# Designing a minibinder for a Saccharospirillum outer membrane protein

The target is an outer membrane protein from Saccharospirillum salsuginis, or possibly one domain of it.

Target sequence: MPMFTRLITIARCVLVAAGGWVATANADPYVSLSYGNALNATETITIEPDEDAHYEPITFEADFESRGLKLPPFYSFKLGWSYEPRQWRWEVELLHQKLHVPDEDLPPQLEHFEVTHGFNLFLFNLSHPLPNHDLRARLGVGTILAHPDIYIYDENGDPQLADPDKFGEIPGFLDDRYFFGGYALQGAVQKHWALSPRNGLVAELKLMHAKTRLPVYRGEVDVPNTAIAFLLGYEFGG

The binder is an 81-residue minibinder with three helices.

Starting sequence: MYTDSDKRKLRALKREMKARYKAALKLEAKLKKAKKKAKKKGKDTGKVKPLIDLVQAMLRRAYSGSDQKEMRAYKRRIRSR

Modelled complex:
């Protein structure tokens, strides 16, 4: 990349950051933390082997389980800003979705299929009160940071994970098995109960859809997820 | 689960499918090794090749539509409870 092009890119990043600071200076910040669970739609999972792999394409139906009451928990963290009189909000959200394929859904080529150290949705949301009371509608788009724990039997019958450097993993950032990509969409309705001027309880019903392509042993898998999530939590600020 | 019999049958079917797949992988490895050894010694490999082809066909069908249907049937019976 030419030096001039890099300087322009740096300047653009500085201007975007400065604009963001100005926008937030006129808004009330809030944070929230919620816990819950999801009911997941049945998905057709297709594993496409690499050209030189020993196994053929694998297709199976999976009823993903989020197992929200087990550790690590199913949760949502939000950091955002409210414009007075608490009409528009914008926020970033980390939704820690968990996907487990039950044993009865696993084809014989797989020993294990989980994305439970996170099928993490990073969302940018906008929200506004609904006309008819204290409900709030939320819409968002984002991307996925996933930790696949997917084991495929090798030629000797031993279970194997994807090679850590297969698909441009982010080495040294978290561990070498997190993969960034894909897309996520969400729509939600939230109810808020004030405990004090700056403290409240929140309940949220969220419809979400996400898809990413993850590495597996000598192959790739498309992981779609469509779910209804139920979350209960706490909000500070706004 | 209130239907222990169906749960046991599902587990048994799953174990059998995995065992068949793993056994087929091992058989393929043995046949390929035997073919390589025979070729190195200048022996005829014509009888081994069809066996390798058969095992490879078995591996391609390791999770057939019939297997999937049976697994889904047991799962539905367990869940309807």
């Amino acid at each position: 990349m030419p030096m001039f092009t890099r300087l322009i890119t740096i300047a653009r990043c500085v201007l975007v950051a400065a604009g963001g600071w100005v926008a937030t200076a006129n808004a009330d910040p809030y944070v929230s933390l919620s816990y819950g669970n999801a009911l997941n739609a049945t998905e057709t999972i297709t594993i496409e082997p690499d050209e030189d792999a020993h196994y053929e394409p694998i297709t199976f139906e999976a009823d993903f389980e989020s197992r929200g009451l087990k550790l690590p928990p199913f949760y949502s963290f939000k950091l955002g800003w409210s414009y007075e009189p608490r009409q528009w909000r914008w926020e970033v959200e980390l939704l820690h979705q968990k996907l487990h394929v039950p044993d009865e859904d696993l084809p014989p080529q797989l020993e294990h299929f989980e994305v439970t150290h996170g099928f993490n949705l990073f969302l940018f949301n906008l929200s506004h009160p609904l006309p008819n009371h204290d409900l709030r509608a939320r819409l968002g788009v984002g991307t996925i940071l996933a930790h696949p724990d997917i084991y495929i039997y090798d030629e000797n019958g031993d279970p194997q994970l994807a090679d850590p450097d297969k698909f441009g993993e982010i080495p040294g950032f978290l561990d070498d098995r997190y993969f960034f990509g894909g897309y996520a969409l969400q729509g939600a309705v939230q109810k808020h109960w004030a405990l004090s001027p700056r403290n409240g309880l929140v309940a949220e019903l969220k419809l979400m859809h996400a898809k990413t392509r993850l590495p597996v042993y000598r192959g790739e898998v498309d992981v779609p997820n469509t779910a209804i999530a139920f979350l209960l939590g706490y909000e500070f600020g706004g | 689960m209130y239907t222990d019999s169906d749960k046991r049958k599902l587990r048994a079917l799953k174990r059998e499918m995995k065992a068949r797949y793993k056994a087929a992988l091992k058989l393929e490895a043995k046949l390929k090794k035997a073919k390589k050894k025979a070729k190195k010694k200048g022996k005829d490999t014509g009888k081994v090749k069809p066996l390798i082809d058969l095992v490879q066909a078995m591996l391609r069908r390791a999770y057939s539509g019939s297997d999937q249907k049976e697994m889904r049937a047991y799962k539905r019976r367990i869940r309807s409870r």

The target's site centres on a short acidic helix, D103 to D105, and the following loop, which holds P107, P108 and Q109. Target residues F60, E61, D63, Y153 and G157 also belong to it.

All structures and binding effects here are computed, not measured. Each round edits the binder and compares the result with the parent, the best design so far.

## Round 1

Q: Classify the predicted effect of K22R with Y63G on binding as increased, decreased or unchanged.

A: Increased. In binder helix 1, K22 rests against target Y153 and G157. Arginine keeps the Y153 contact and hydrogen bonds to the G157 backbone. In helix 2, Y63 lies against target F60, P107 and P108, whereas glycine gives up that packing and forms a backbone hydrogen bond to target Q109.

Removing the ring may let the binder settle differently, since its Y2 and K18 gain hydrogen bonds to target E104 and the E111 backbone. Neither edit can be credited alone, and both carry forward.

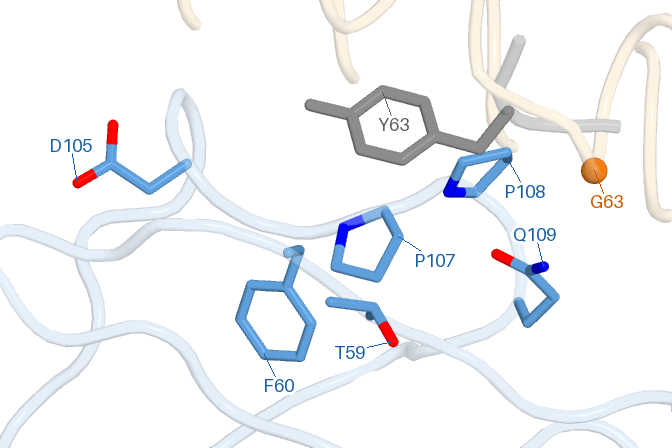
Y63G near target F60, P107, P108 and Q109, with the old side chain gray, the new one orange and target residues blue. Dashes in these pictures mark polar contacts in a single prediction; the discussion ignores those that don't recur across predictions.

## Round 2

Q: True or false: relative to the parent, R79K is predicted to favor binding.

A: True. Both arginine and lysine at this helix 3 position form a salt bridge with target D63. The shorter lysine may fit the spacing better, but the contacts do not explain the gain. K79 joins the parent.

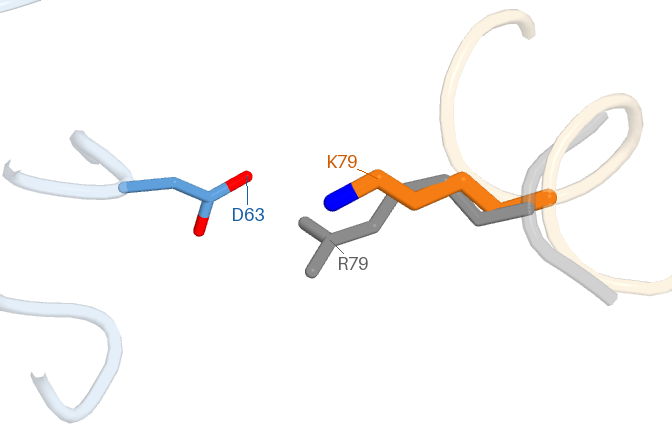
R79K beside target D63.

## Round 3

Q: Would the variant with A29D and R60K be expected to bind less well than the parent?

A: Yes, weaker binding is predicted. Position 29 in helix 1 only grazes target E155 and N156, before and after. In helix 2, binder R60 brushes target E56, while lysine finds no lasting partner. An aspartate near E155 may be repelled, though either edit could be responsible. Both are dropped.

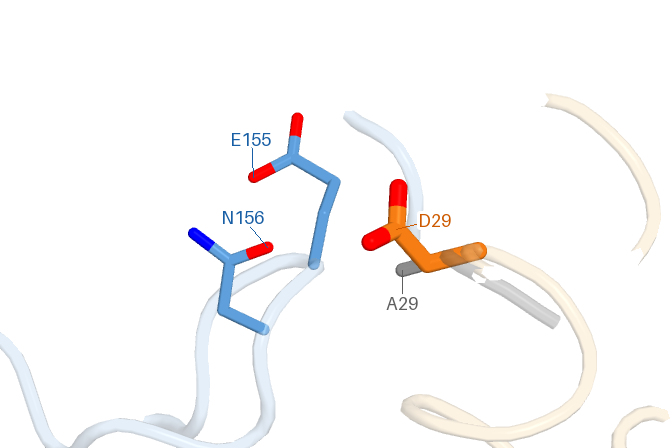
A29D near target E155 and N156.

## Round 4

Q: True or false: R22M would boost the binder's predicted affinity.

A: False; predicted affinity falls sharply. Methionine touches target G157 but loses arginine's hydrogen bond to that backbone and its packing against Y153. Further along helix 1, binder R11 and K14 lose their hold on target E104, and new contacts elsewhere do not compensate. A long side chain that donates hydrogen bonds probably helps position this helix, so R22 stays.

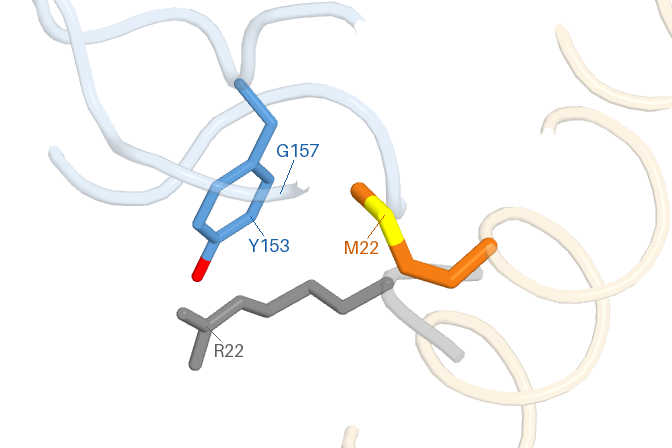
R22M with target Y153 and G157.

## Round 5

Q: If A62K and G63F were adopted, would they be worth keeping for predicted binding?

A: No, predicted binding declines steeply. In the parent's helix 2, A62 just reaches target P108, and the G63 backbone bonds to target Q109. The variant has no reliable bound structure, so its contacts cannot be read. Two large side chains may crowd the loop, although the starting design does accommodate tyrosine at 63. The parent stands.

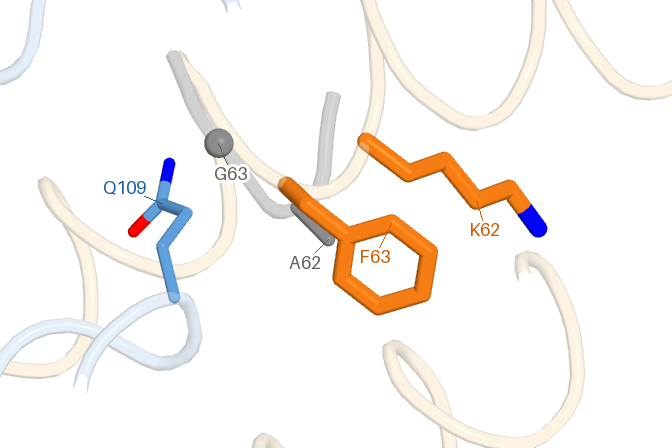
G63F and A62K near target Q109.

## Round 6

Q: Classify the predicted effect of L10F with Y21A on binding as increased, decreased or unchanged.

A: Decreased, by a wide margin. Both positions are in helix 1, where L10 leans on target E104 and Y21 covers target P108, Q109 and Y153. The variant cannot be placed on the target with confidence. Aromatic rings stack well against proline and tyrosine, so alanine plausibly leaves a gap, but the bulkier F10 may also contribute. Neither edit is kept.

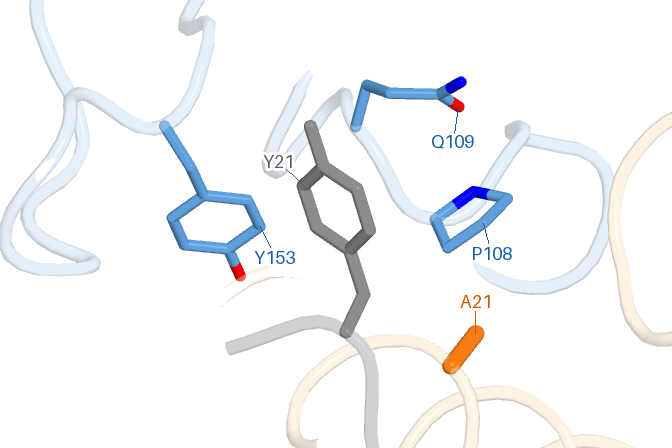
Y21A with target P108, Q109 and Y153.

## Round 7

Q: True or false: relative to the parent, R22L with R76H is predicted to favor binding.

A: False; the pair is predicted to disfavor it. Leucine at 22 sits against target Y153 and G157 but, like methionine, cannot donate arginine's hydrogen bond. In helix 3, R76 forms a salt bridge with target E61, which the shorter, mostly neutral histidine loses. Binder R11 also loses its bridge to target E104.

Either edit could account for the decline, and the contacts do not show why it is milder than with R22M alone. Both arginines remain.

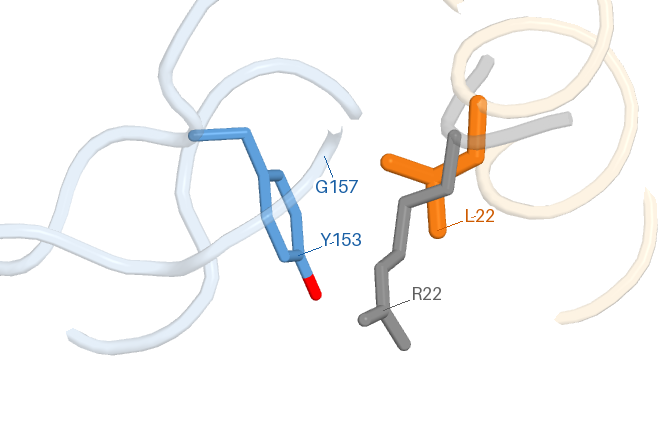
R22L with target Y153 and G157.

## Round 8

Q: Would the variant with Y21Q and K26Y be expected to bind less well than the parent?

A: Yes, much weaker binding is predicted. Glutamine replaces the helix 1 ring that spans target P108, Q109 and Y153, while tyrosine replaces a lysine that only skims target N156. No trustworthy binding arrangement emerges. Both variants lacking Y21 fare this way, which suggests that the ring matters, though each carries another edit. The parent is unchanged.

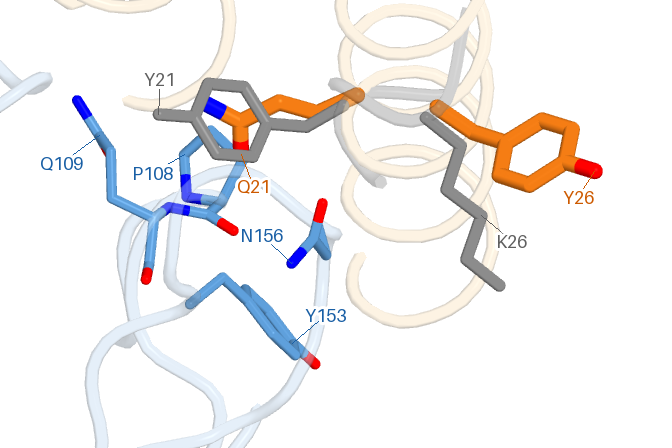
Y21Q and K26Y, laid onto the parent's pose, near target P108, Q109, Y153 and N156.

## Round 9

Q: True or false: K30V with A62V would boost the binder's predicted affinity.

A: True, predicted affinity goes up. Position 30 in helix 1 makes no consistent target contact as either residue. In helix 2, valine at 62 turns alanine's glancing touch on target P108 into packing against P108 and Q109. Binder M17 and K18 also settle onto P108, and R11 onto target D103.

A compact nonpolar group suits the proline surface, making A62V the likelier cause, though it is not tested alone. Both edits enter the parent.

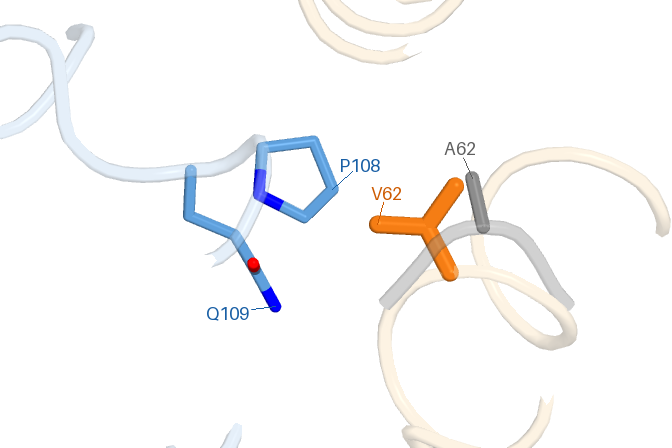
A62V against target P108 and Q109.

## Round 10

Q: If K32L were adopted, would it be worth keeping for predicted binding?

A: No, predicted binding declines with it. Neither lysine nor leucine at this helix 1 position engages the target, so the contacts offer no explanation. Losing a positive charge might matter against an acidic site, but K30V also removes one in a variant that improves. K32 stays.

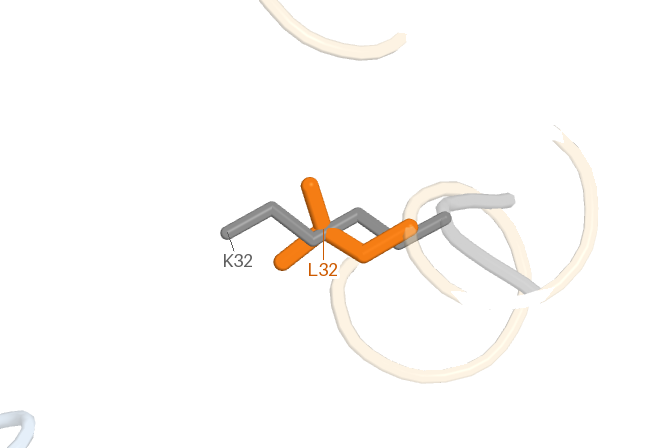
K32L, with no target residue close enough to be drawn.

## Round 11

Q: Classify the predicted effect of K7R with K14R on binding as increased, decreased or unchanged.

A: Greatly decreased. In helix 1, K7 hardly reaches target E104, while R7 forms a salt bridge with it. K14 lies against target E104 and L106 and hydrogen bonds to the L106 backbone. R14 leaves E104, pairs with target D103 and bonds to the backbone of D103, L106, P107, L110 and E111.

Meanwhile binder R11 loses target D103, and K18 loses target P108 and E111. The new bonds may come at the neighbours' expense. Both edits are discarded.

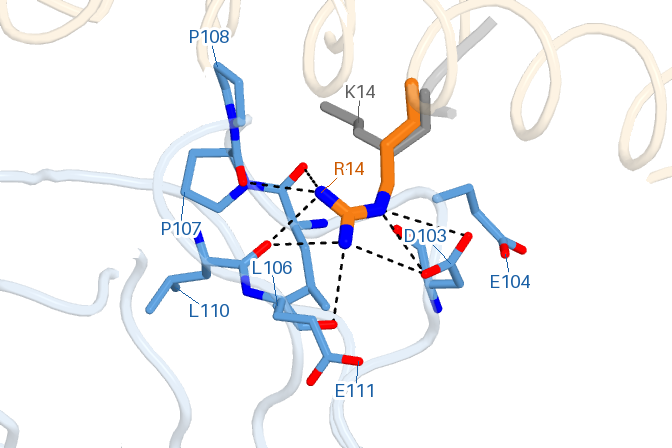
K14R among target D103, E104, L106, P107, L110 and E111.

## Round 12

Q: True or false: relative to the parent, K14R alone is predicted to favor binding.

A: False; it is predicted to disfavor binding strongly. Arginine again trades target E104 for a D103 salt bridge and extra backbone bonds, and binder R11 and K18 lose the same contacts. K14R is therefore enough to cause a large drop. Its broad head group probably displaces neighbours that the slimmer lysine leaves in place. K14 is retained.

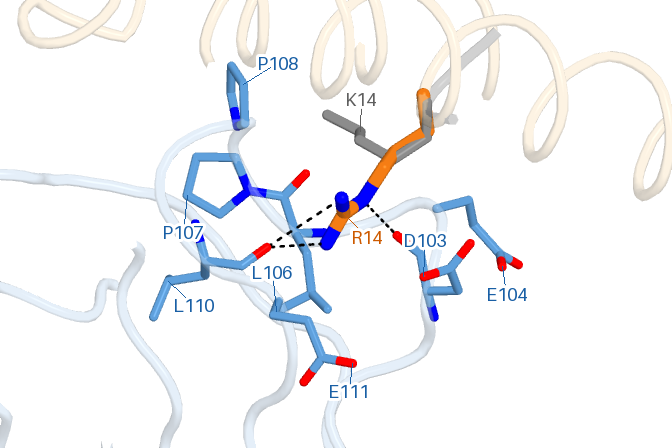
K14R on its own, near target D103, E104, L106 and L110.

## Round 13

Q: Would the Q68Y variant be expected to bind less well than the parent?

A: Yes, far weaker binding is predicted. In helix 3, Q68 hydrogen bonds to the target D105 backbone and rests on P107. Tyrosine keeps both interactions and adds packing against target F60, D105 and L106. However, binder K14 and K18 lose their hydrogen bonds to the target backbone, and R11 loses target D103. The ring may wedge helix 1 out of position. Q68 stays.

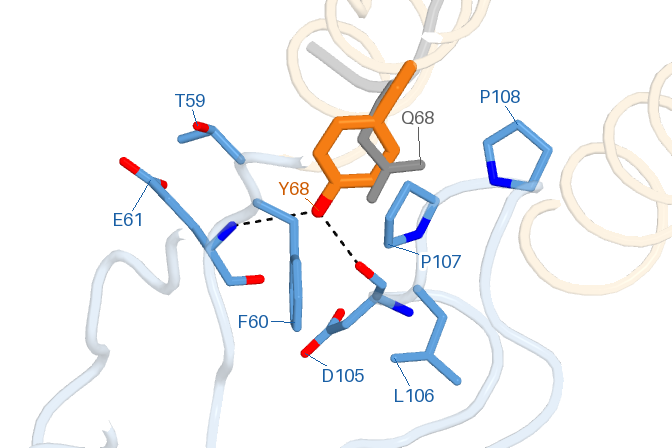
Q68Y with target F60, D105, L106 and P107.

## Round 14

Q: True or false: R72V would boost the binder's predicted affinity.

A: False; predicted affinity drops a long way. From helix 3, R72 forms salt bridges with target E61, D63 and D105. Short, uncharged valine reaches none of them, and binder K75 loses its packing on target E104. This acidic cluster appears to need a long positive partner, and R72 remains.

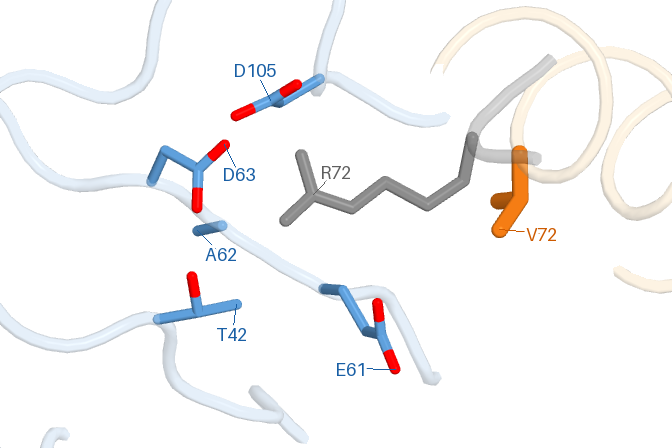
R72V near target E61, D63 and D105.

## Round 15

Q: If Y2L and Q68Y were adopted, would they be worth keeping for predicted binding?

A: No, predicted binding declines markedly. Y2, in the binder's opening loop, hydrogen bonds to target E104, which leucine's side chain cannot do. Y68 packs as in round 13, while binder R11 loses target D103 and E104, and K18 loses target P108. Since Q68Y alone causes a large drop, the share due to Y2L is unclear. Neither is adopted.

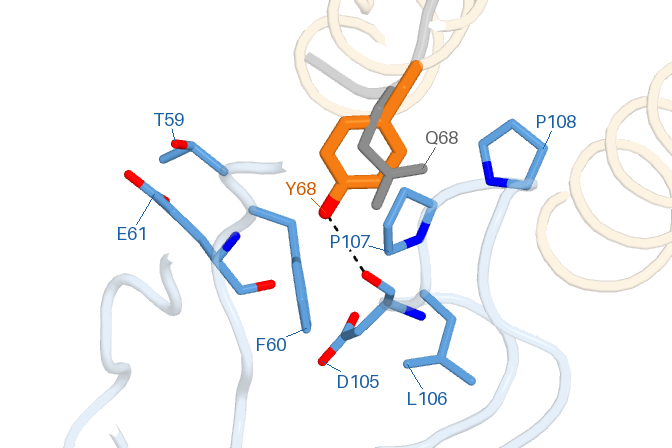
Q68Y in the variant that also carries Y2L, with target F60, D105, L106 and P107.

## The best design

The best design comes from round 9 and carries K22R, K30V, A62V, Y63G and R79K. Its interface is modelled with confidence, and it is predicted to bind far better than the starting design.

Final sequence: MYTDSDKRKLRALKREMKARYRAALKLEAVLKKAKKKAKKKGKDTGKVKPLIDLVQAMLRRVGSGSDQKEMRAYKRRIKSR

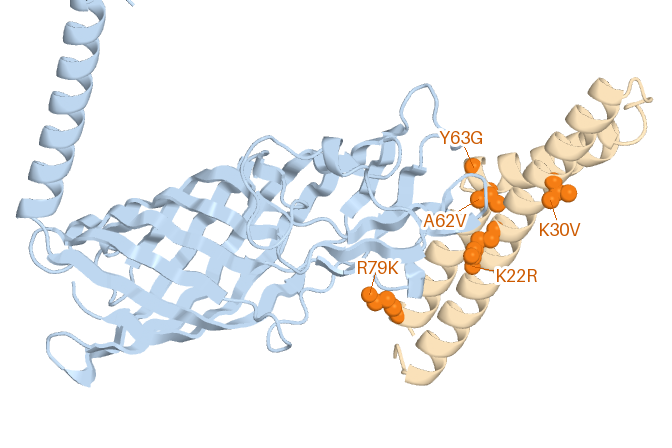
The final complex, with the target pale blue, the binder pale orange and side chains that differ from the start as orange spheres.

## What this target wants

The predictions favor positive side chains facing the target's acidic residues. Binder R72, K75, R76 and K79 cover target E61, D63 and D105, with direct evidence for arginine over valine at 72 and lysine over arginine at 79. Binder Y2, L10, R11 and K14 surround target E104, and position 14 prefers lysine to arginine.

Around target P108 and Q109, they favor close packing from binder M17, K18, Y21 and V62, with glycine at 63, although the edits at 21, 62 and 63 are only tested in pairs. Binder R22 and Q68 supply hydrogen bonds to the target backbone at G157 and D105.

The predictions argue against nonpolar replacements at binder positions 22 and 72, leucine at 32, and probably the loss of the Y21 ring. They also disfavor the bulkier R14 and Y68, which add contacts of their own while other residues lose theirs.